# Tuning a minibinder against Immunity protein 26

A loop tyrosine is the landmark of this site on Immunity protein 26, from Bacillota. The rest of the surface includes strands that mix hydrophobic and charged side chains, and the binder covering it is a 75-residue helical minibinder. Nobody has measured binding here: all structures and outcomes are computed predictions.

Target: MTRKTRKRIKLGDVYAIPLSDGKYGFGRIFKDASIAIYKHIGDSIENLPQKEEYQFIVGVYEDVLKSGNWLIVDNRPFADEEEAWPPPACIIDKISGEYSIYHKGEIKESTKDEYEGLEKAAVWDAHHIIDRIMGDDKWHRR

Starting binder: QEFNISEEEAKKIAREVIEYAEKEGISYKRAAYTILFNEYIKKYRIFSPDEEGEKNEKRFFKAVYQVLKIVEEMQ

Predicted structure:
Amino acid sequence: MTRKTRKRIKLGDVYAIPLSDGKYGFGRIFKDASIAIYKHIGDSIENLPQKEEYQFIVGVYEDVLKSGNWLIVDNRPFADEEEAWPPPACIIDKISGEYSIYHKGEIKESTKDEYEGLEKAAVWDAHHIIDRIMGDDKWHRR
Amino acid sequence: QEFNISEEEAKKIAREVIEYAEKEGISYKRAAYTILFNEYIKKYRIFSPDEEGEKNEKRFFKAVYQVLKIVEEMQ
Repeated sequence: MTRKTRKRIKLGDVYAIPLSDGKYGFGRIFKDASIAIYKHIGDSIENLPQKEEYQFIVGVYEDVLKSGNWLIVDNRPFADEEEAWPPPACIIDKISGEYSIYHKGEIKESTKDEYEGLEKAAVWDAHHIIDRIMGDDKWHRR
Repeated sequence: QEFNISEEEAKKIAREVIEYAEKEGISYKRAAYTILFNEYIKKYRIFSPDEEGEKNEKRFFKAVYQVLKIVEEMQ
């Protein structure tokens, strides 16, 4: 296993995310500029997640991944291209009050039932992601 | 980083919206959201979950309606 940084964001790369308590979160790169944050928290950078179980999946800014602050510690390719897509995300147009769903580069009208339970369509910086991993829910609620 | 589009950019995008909507068989509103979201999401940090993102999200919706007004005028 080789730690490295990359000029180009690569699908399936697993980043180690240093936490303020000296532990590590981990994030797997999905399509559509998204990162899936594992439920597993490691006591060291080598204590990698053993299961593909995520606590949340959100968009992430490219410069967060290219900063060198989060190191690549593994690569886990997807067996099926469809599995590499993040789940749909929701949008509410606060001017019109209309609900929409973003998925795979498309935005479609939706109902409230389809909207509920989805992540808000958003792109997160490092501190947003770290705060949420550490249990601070302030960036998640609408 | 402040999200805005010029009148000239809005006109260019309006032409793309009409073309995309008619090709895909979707509403102009859906096309405008799709095009603007995909074109600008990385560049302007729109839709960030913080206060700056909320300001840019509001500007994004205003830009959608600006583009749709121009689309209507072109029809």

At the start, the binder's helix 2 lies along the strand carrying target I107. The following loop meets the landmark, target Y61, and helix 3 covers target I91, D93 and I95.

## 1. R30E

The way I see it, R30E is a non-event for predicted binding. The helix 2 arginine rests against target I107 and K108. Glutamate keeps the K108 contact and hydrogen-bonds to the backbone of target E109, but also approaches that residue's negative charge, so gain and cost may cancel. The starting design stays.

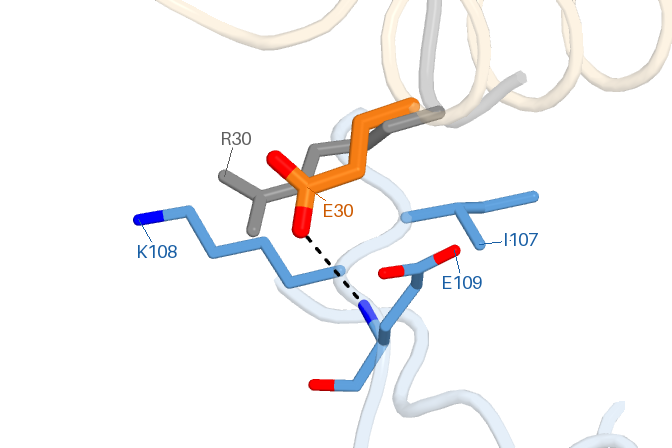
R30E, with the old side chain in gray, the new one in orange and target I107, K108 and E109 in blue. Throughout, dashed lines are the polar contacts of just the one model drawn; the text counts only contacts that most of the models share.

## 2. Y20W and Y65R

With Y20W and Y65R, the modelled binder may well bind the target just as before. In helix 1, Y20 only grazes target E106, and tryptophan finds no lasting partner. In helix 3, arginine turns the tyrosine's hydrogen bond to target D93 into a salt bridge and still leans on target I95, apparently an even trade. Neither mutation is kept.

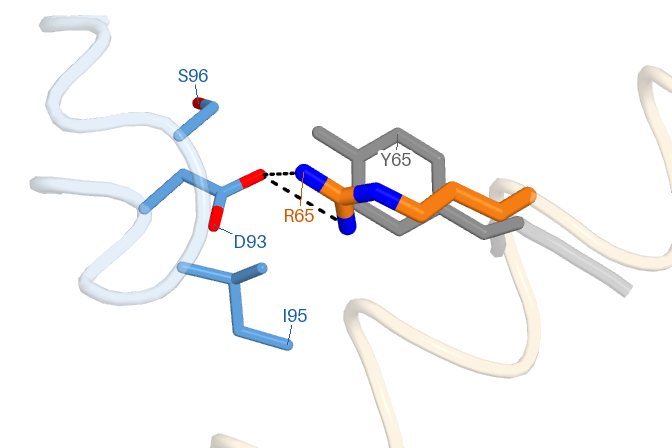
Y65R beside target D93, I95 and S96.

## 3. K29S and S48Y

The predicted outcome of K29S with S48Y is a loss of target engagement. Originally, K29 in helix 2 pairs with target E98, and S48 in the loop hydrogen-bonds to target Y61. The mutant cannot be placed reliably on the target, so lost charge pairing and crowding by the new ring are only guesses. Both mutations are dropped.

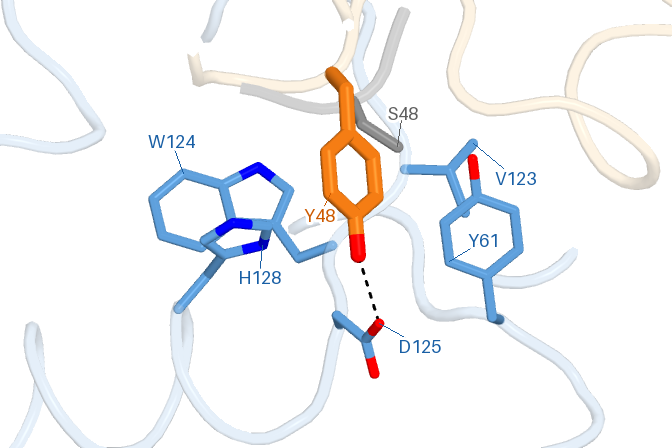
S48Y with target Y61, V123, W124, D125 and H128.

## 4. Y33K and R45Q

Introducing Y33K and R45Q is expected to leave binding intact. On helix 2, lysine replaces the tyrosine's hydrogen bond to target D93 with salt bridges to target D93 and E98. In the loop, glutamine stays against target Y61 but gives up the arginine's bridges to target D63 and D125. Charge pairing gained in one place may offset its loss in another. The start remains the best design so far.

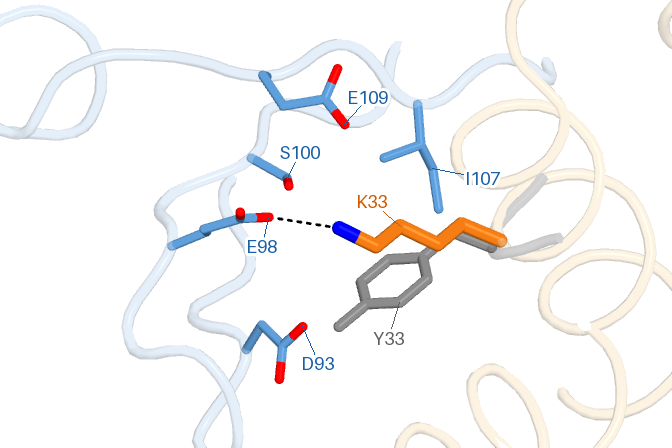
Y33K among target D93, E98, S100, I107 and E109.

## 5. F37Y and R45Q

As a result of F37Y and R45Q, predicted affinity decreases. F37 in helix 2 normally nestles against target Y102 and I107, where an added hydroxyl could be costly to bury. Alternatively, losing the charge of R45 may hurt when Y33K is absent. This mutant has no trustworthy bound structure to settle the matter, and it is set aside.

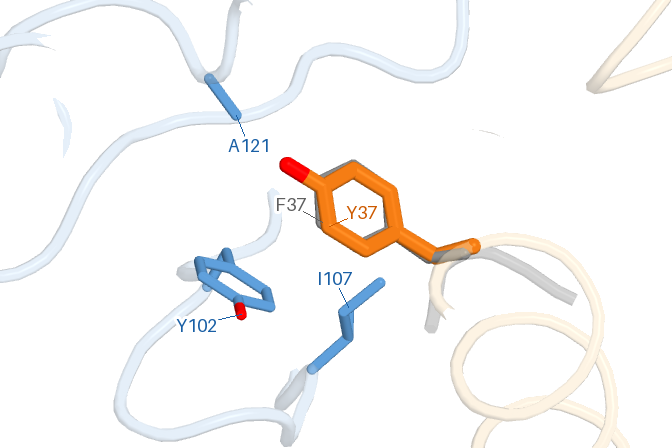
F37Y next to target Y102, I107 and A121.

## 6. Y33M and K58E

Here the mutations are Y33M and K58E, and computed binding is enhanced. Methionine keeps the contact with target I107 but leaves target D93, which now pairs with binder K29. Binder F37 and F61 gain packing on target A121 and I92, respectively, although binder T34 loses its hydrogen bond to the target I107 backbone.

A flexible hydrophobic side chain may let its neighbours settle better. E58 in helix 3 has no steady partner, but its charge reversal could also contribute. This becomes the best design so far.

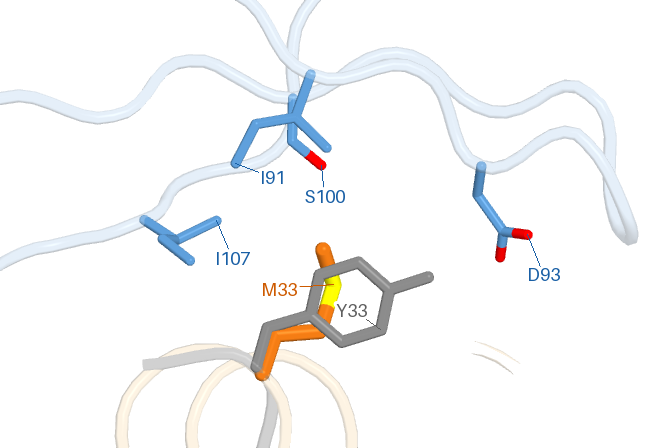
Y33M with target I91, D93, S100 and I107.

## 7. E58D

As I read the prediction, E58D makes no real difference to binding. The glutamate has no persistent target contact, and the shorter aspartate merely brushes target K94. That fits a conservative swap at the rim, and E58 stays.

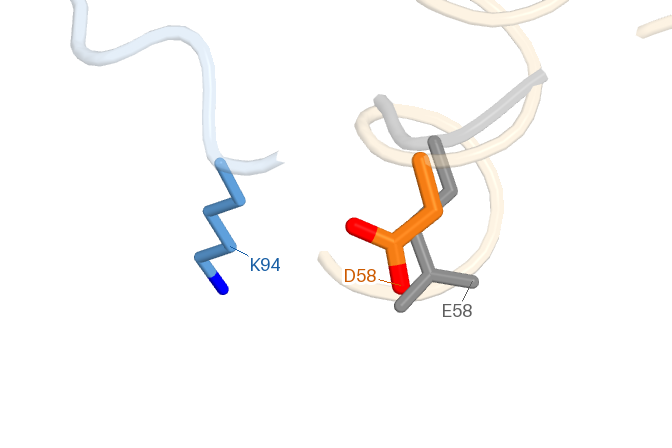
E58D near target K94.

## 8. K42V and R45L

With K42V and R45L, the binder is predicted to bind less avidly. Neither lysine nor valine at position 42, in helix 2, engages the target steadily. Leucine loses the arginine's packing on target Y61 and its salt bridges to target D63 and D125, while binder I41 comes off target V123. I suspect R45L, though valine is also a poor helix former. The pair is discarded.

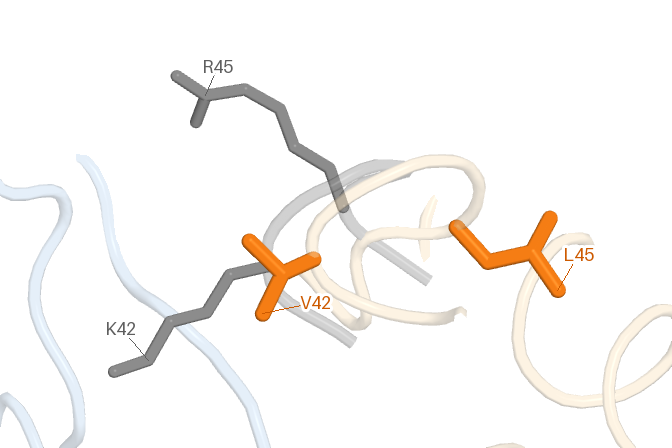
R45L and K42V, with the old binder laid onto the new pose and no target residue close enough to draw.

## 9. R45Q and F61Y

For R45Q with F61Y, the modelled outcome is weaker engagement. Glutamine again keeps target Y61 but forfeits the salt bridges. On helix 3, binder F61 lies across target I91, I92 and D93. Its tyrosine replacement hydrogen-bonds to the I92 backbone but packs only against D93. Lost charge pairing and lost hydrophobic cover are both plausible causes, and neither mutation goes forward.

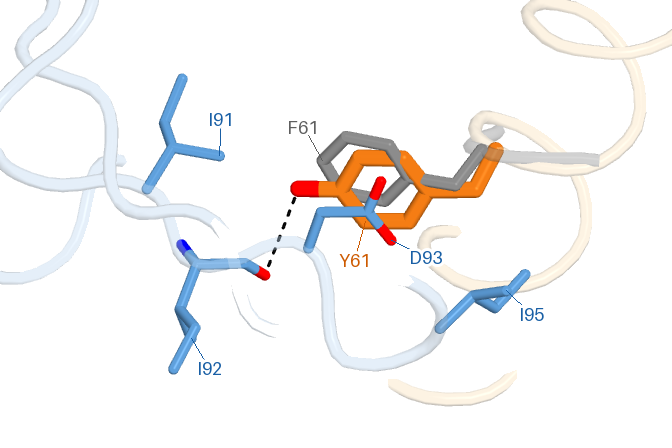
Binder F61Y against target I91, I92, D93 and I95.

## 10. E54D and E57Q

Introducing E54D and E57Q leaves predicted binding about where it is. Glutamine gives up the salt bridge from binder E57 to target K120, while position 54, previously unengaged, now pairs with target K120 and R141. One helix 3 acid seems to take over from another. The best design so far is unchanged.

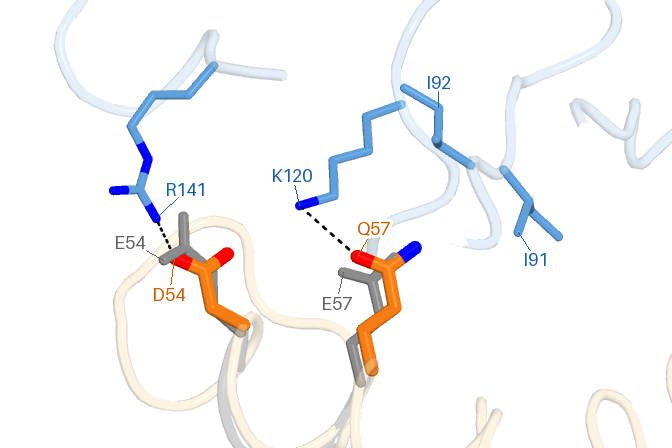
E57Q and E54D with target I91, I92, K120 and R141.

## 11. I26V and R30E

As a result of I26V and R30E, computed affinity increases sharply. Valine, in the loop before helix 2, just reaches target K108, whereas isoleucine has no steady contact. Position 30 leaves target I107 to lie against target K108 and E109, bonding to the E109 backbone despite the like charge. Binder S27 gains a hydrogen bond to target E109, M33 reaches target S100, and T34 regains the target I107 backbone.

The whole stretch appears to seat better. Since R30E alone is neutral in the starting design, the gain probably depends on V26, the mutations already adopted, or both. This is now the best design so far.

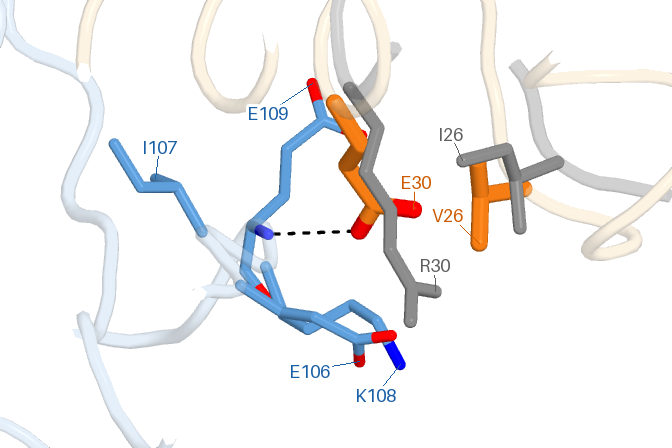
R30E and I26V along target E106, I107, K108 and E109.

## 12. E30F and N38E

Next come E30F and N38E, and predicted binding is greatly diminished. Phenylalanine covers target I107 through E109, but its ring cannot replace the hydrogen bond to the backbone. Farther along helix 2, E38 loses the asparagine's bond to the target G105 backbone. Binder S27 and M33 also let go of target E109 and S100. Packing seems a poor substitute for this polar network, and the mutant is dropped.

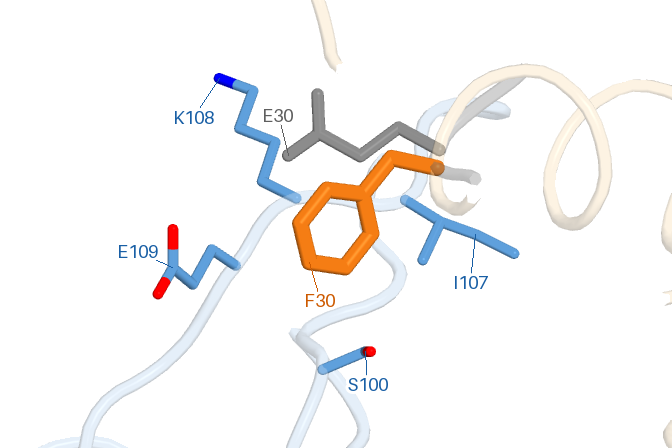
E30F with target S100, I107, K108 and E109.

## 13. V26E and S48V

To my eye, V26E with S48V is a wash for modelled binding. E26 forms a salt bridge with target K108 but sits near target E106, which may cancel the benefit. V48 trades a hydrogen bond to target Y61 for packing against it, suggesting that bond is dispensable. V26 and S48 stay.

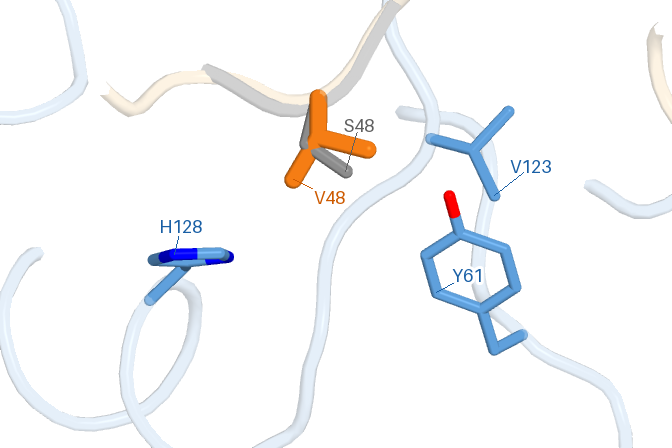
S48V beside target Y61, V123 and H128.

## 14. E30Q and T34S

With E30Q and T34S, the binder is expected to bind far less avidly. Serine preserves the bond from helix 2 to the target I107 backbone, but glutamine retains only target K108 and loses target E109. Once more, the links from binder S27 and M33 to target E109 and S100 disappear. That points toward E30Q, although the missing threonine methyl could matter too. Neither is kept.

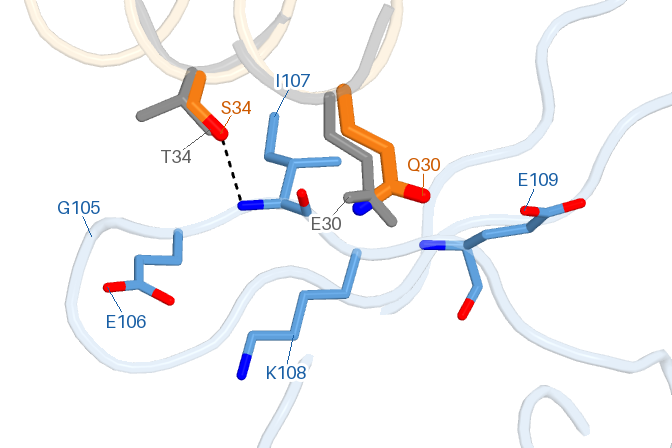
E30Q and T34S along target G105 through E109.

## 15. K42Q

The computed outcome of K42Q is improved engagement of the target. Where lysine has no steady partner, glutamine hydrogen-bonds to the backbone of target V60 and E62 and rests against target Y61. An amide can both donate and accept hydrogen bonds, which likely suits this stretch of backbone. As a lone mutation it earns the credit, and it joins the best design so far.

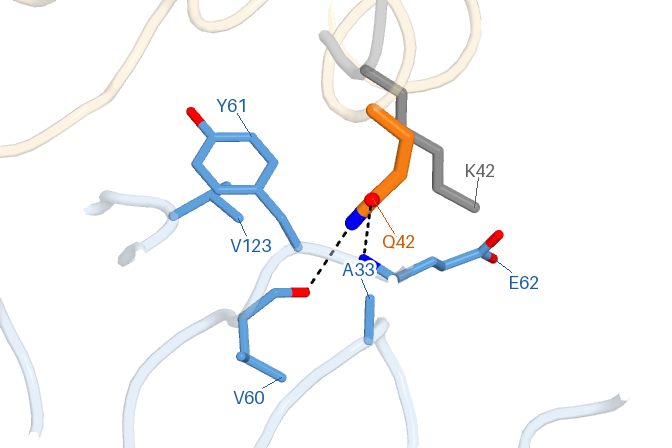
K42Q with target A33, V60, Y61, E62 and V123.

## 16. E30R and M33K

Introducing E30R and M33K lowers predicted binding. R30 forms a salt bridge with target E109 but loses the bond to its backbone. K33 pairs with target D93 and E98 but leaves target S100, while binder K29 loses target D93 and S96. The new lysine may simply be competing with K29, so the attractive charges come at the expense of existing contacts. The pair is not adopted.

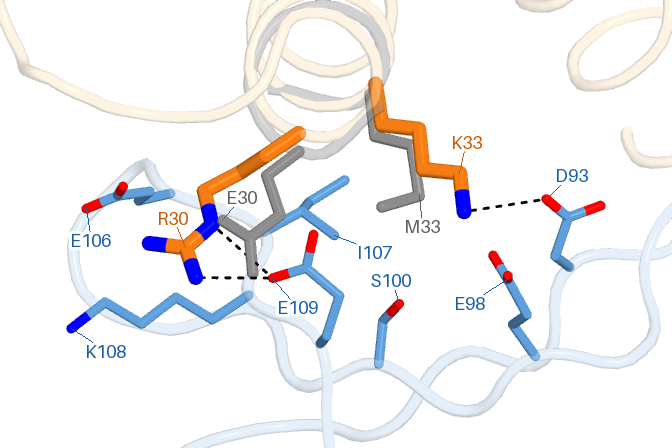
E30R and M33K with target D93, E98, S100 and E106 through E109.

## The final design and what the target wants

The best design overall is mutant 15, carrying I26V, R30E, Y33M, K42Q and K58E. Its predicted binding is far better than that of the start, and its interface is modelled with confidence.

Final binder: QEFNISEEEAKKIAREVIEYAEKEGVSYKEAAMTILFNEYIQKYRIFSPDEEGEKNEERFFKAVYQVLKIVEEMQ

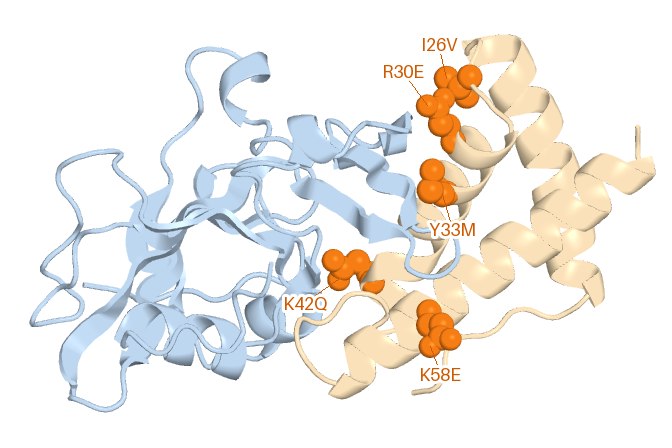
The final complex, with the target in pale blue, the binder in pale orange and the side chains that differ from the start as orange spheres.

The predictions favor side chains that hydrogen-bond to the target's backbone: binder E30 to target E109, T34 to target I107, N38 to target G105, and Q42 to target V60 and E62. Only Q42 shows a gain in isolation, and E30 pays off in a design that also has V26 and M33.

They also favor hydrophobic cover, with binder M33 and F37 over target I107 and binder F61 over target I91 and I95. Positive charges fit at binder K29, facing target D93 and E98, and at binder R45, facing target D63 and D125. The binder's F47, P49 and D50 hold the loop against target V123, W124, H128 and W139, though no mutant tests them.

Binder positions 20, 54, 57, 58 and 65 tolerate the particular swaps tried. The predictions argue against replacing E30 once its network has formed, adding hydroxyls to F37 or F61, or removing the charge of K29 or R45 without compensation, although each warning comes from paired mutations. An extra salt bridge is no guarantee of better predicted binding, so check what it displaces.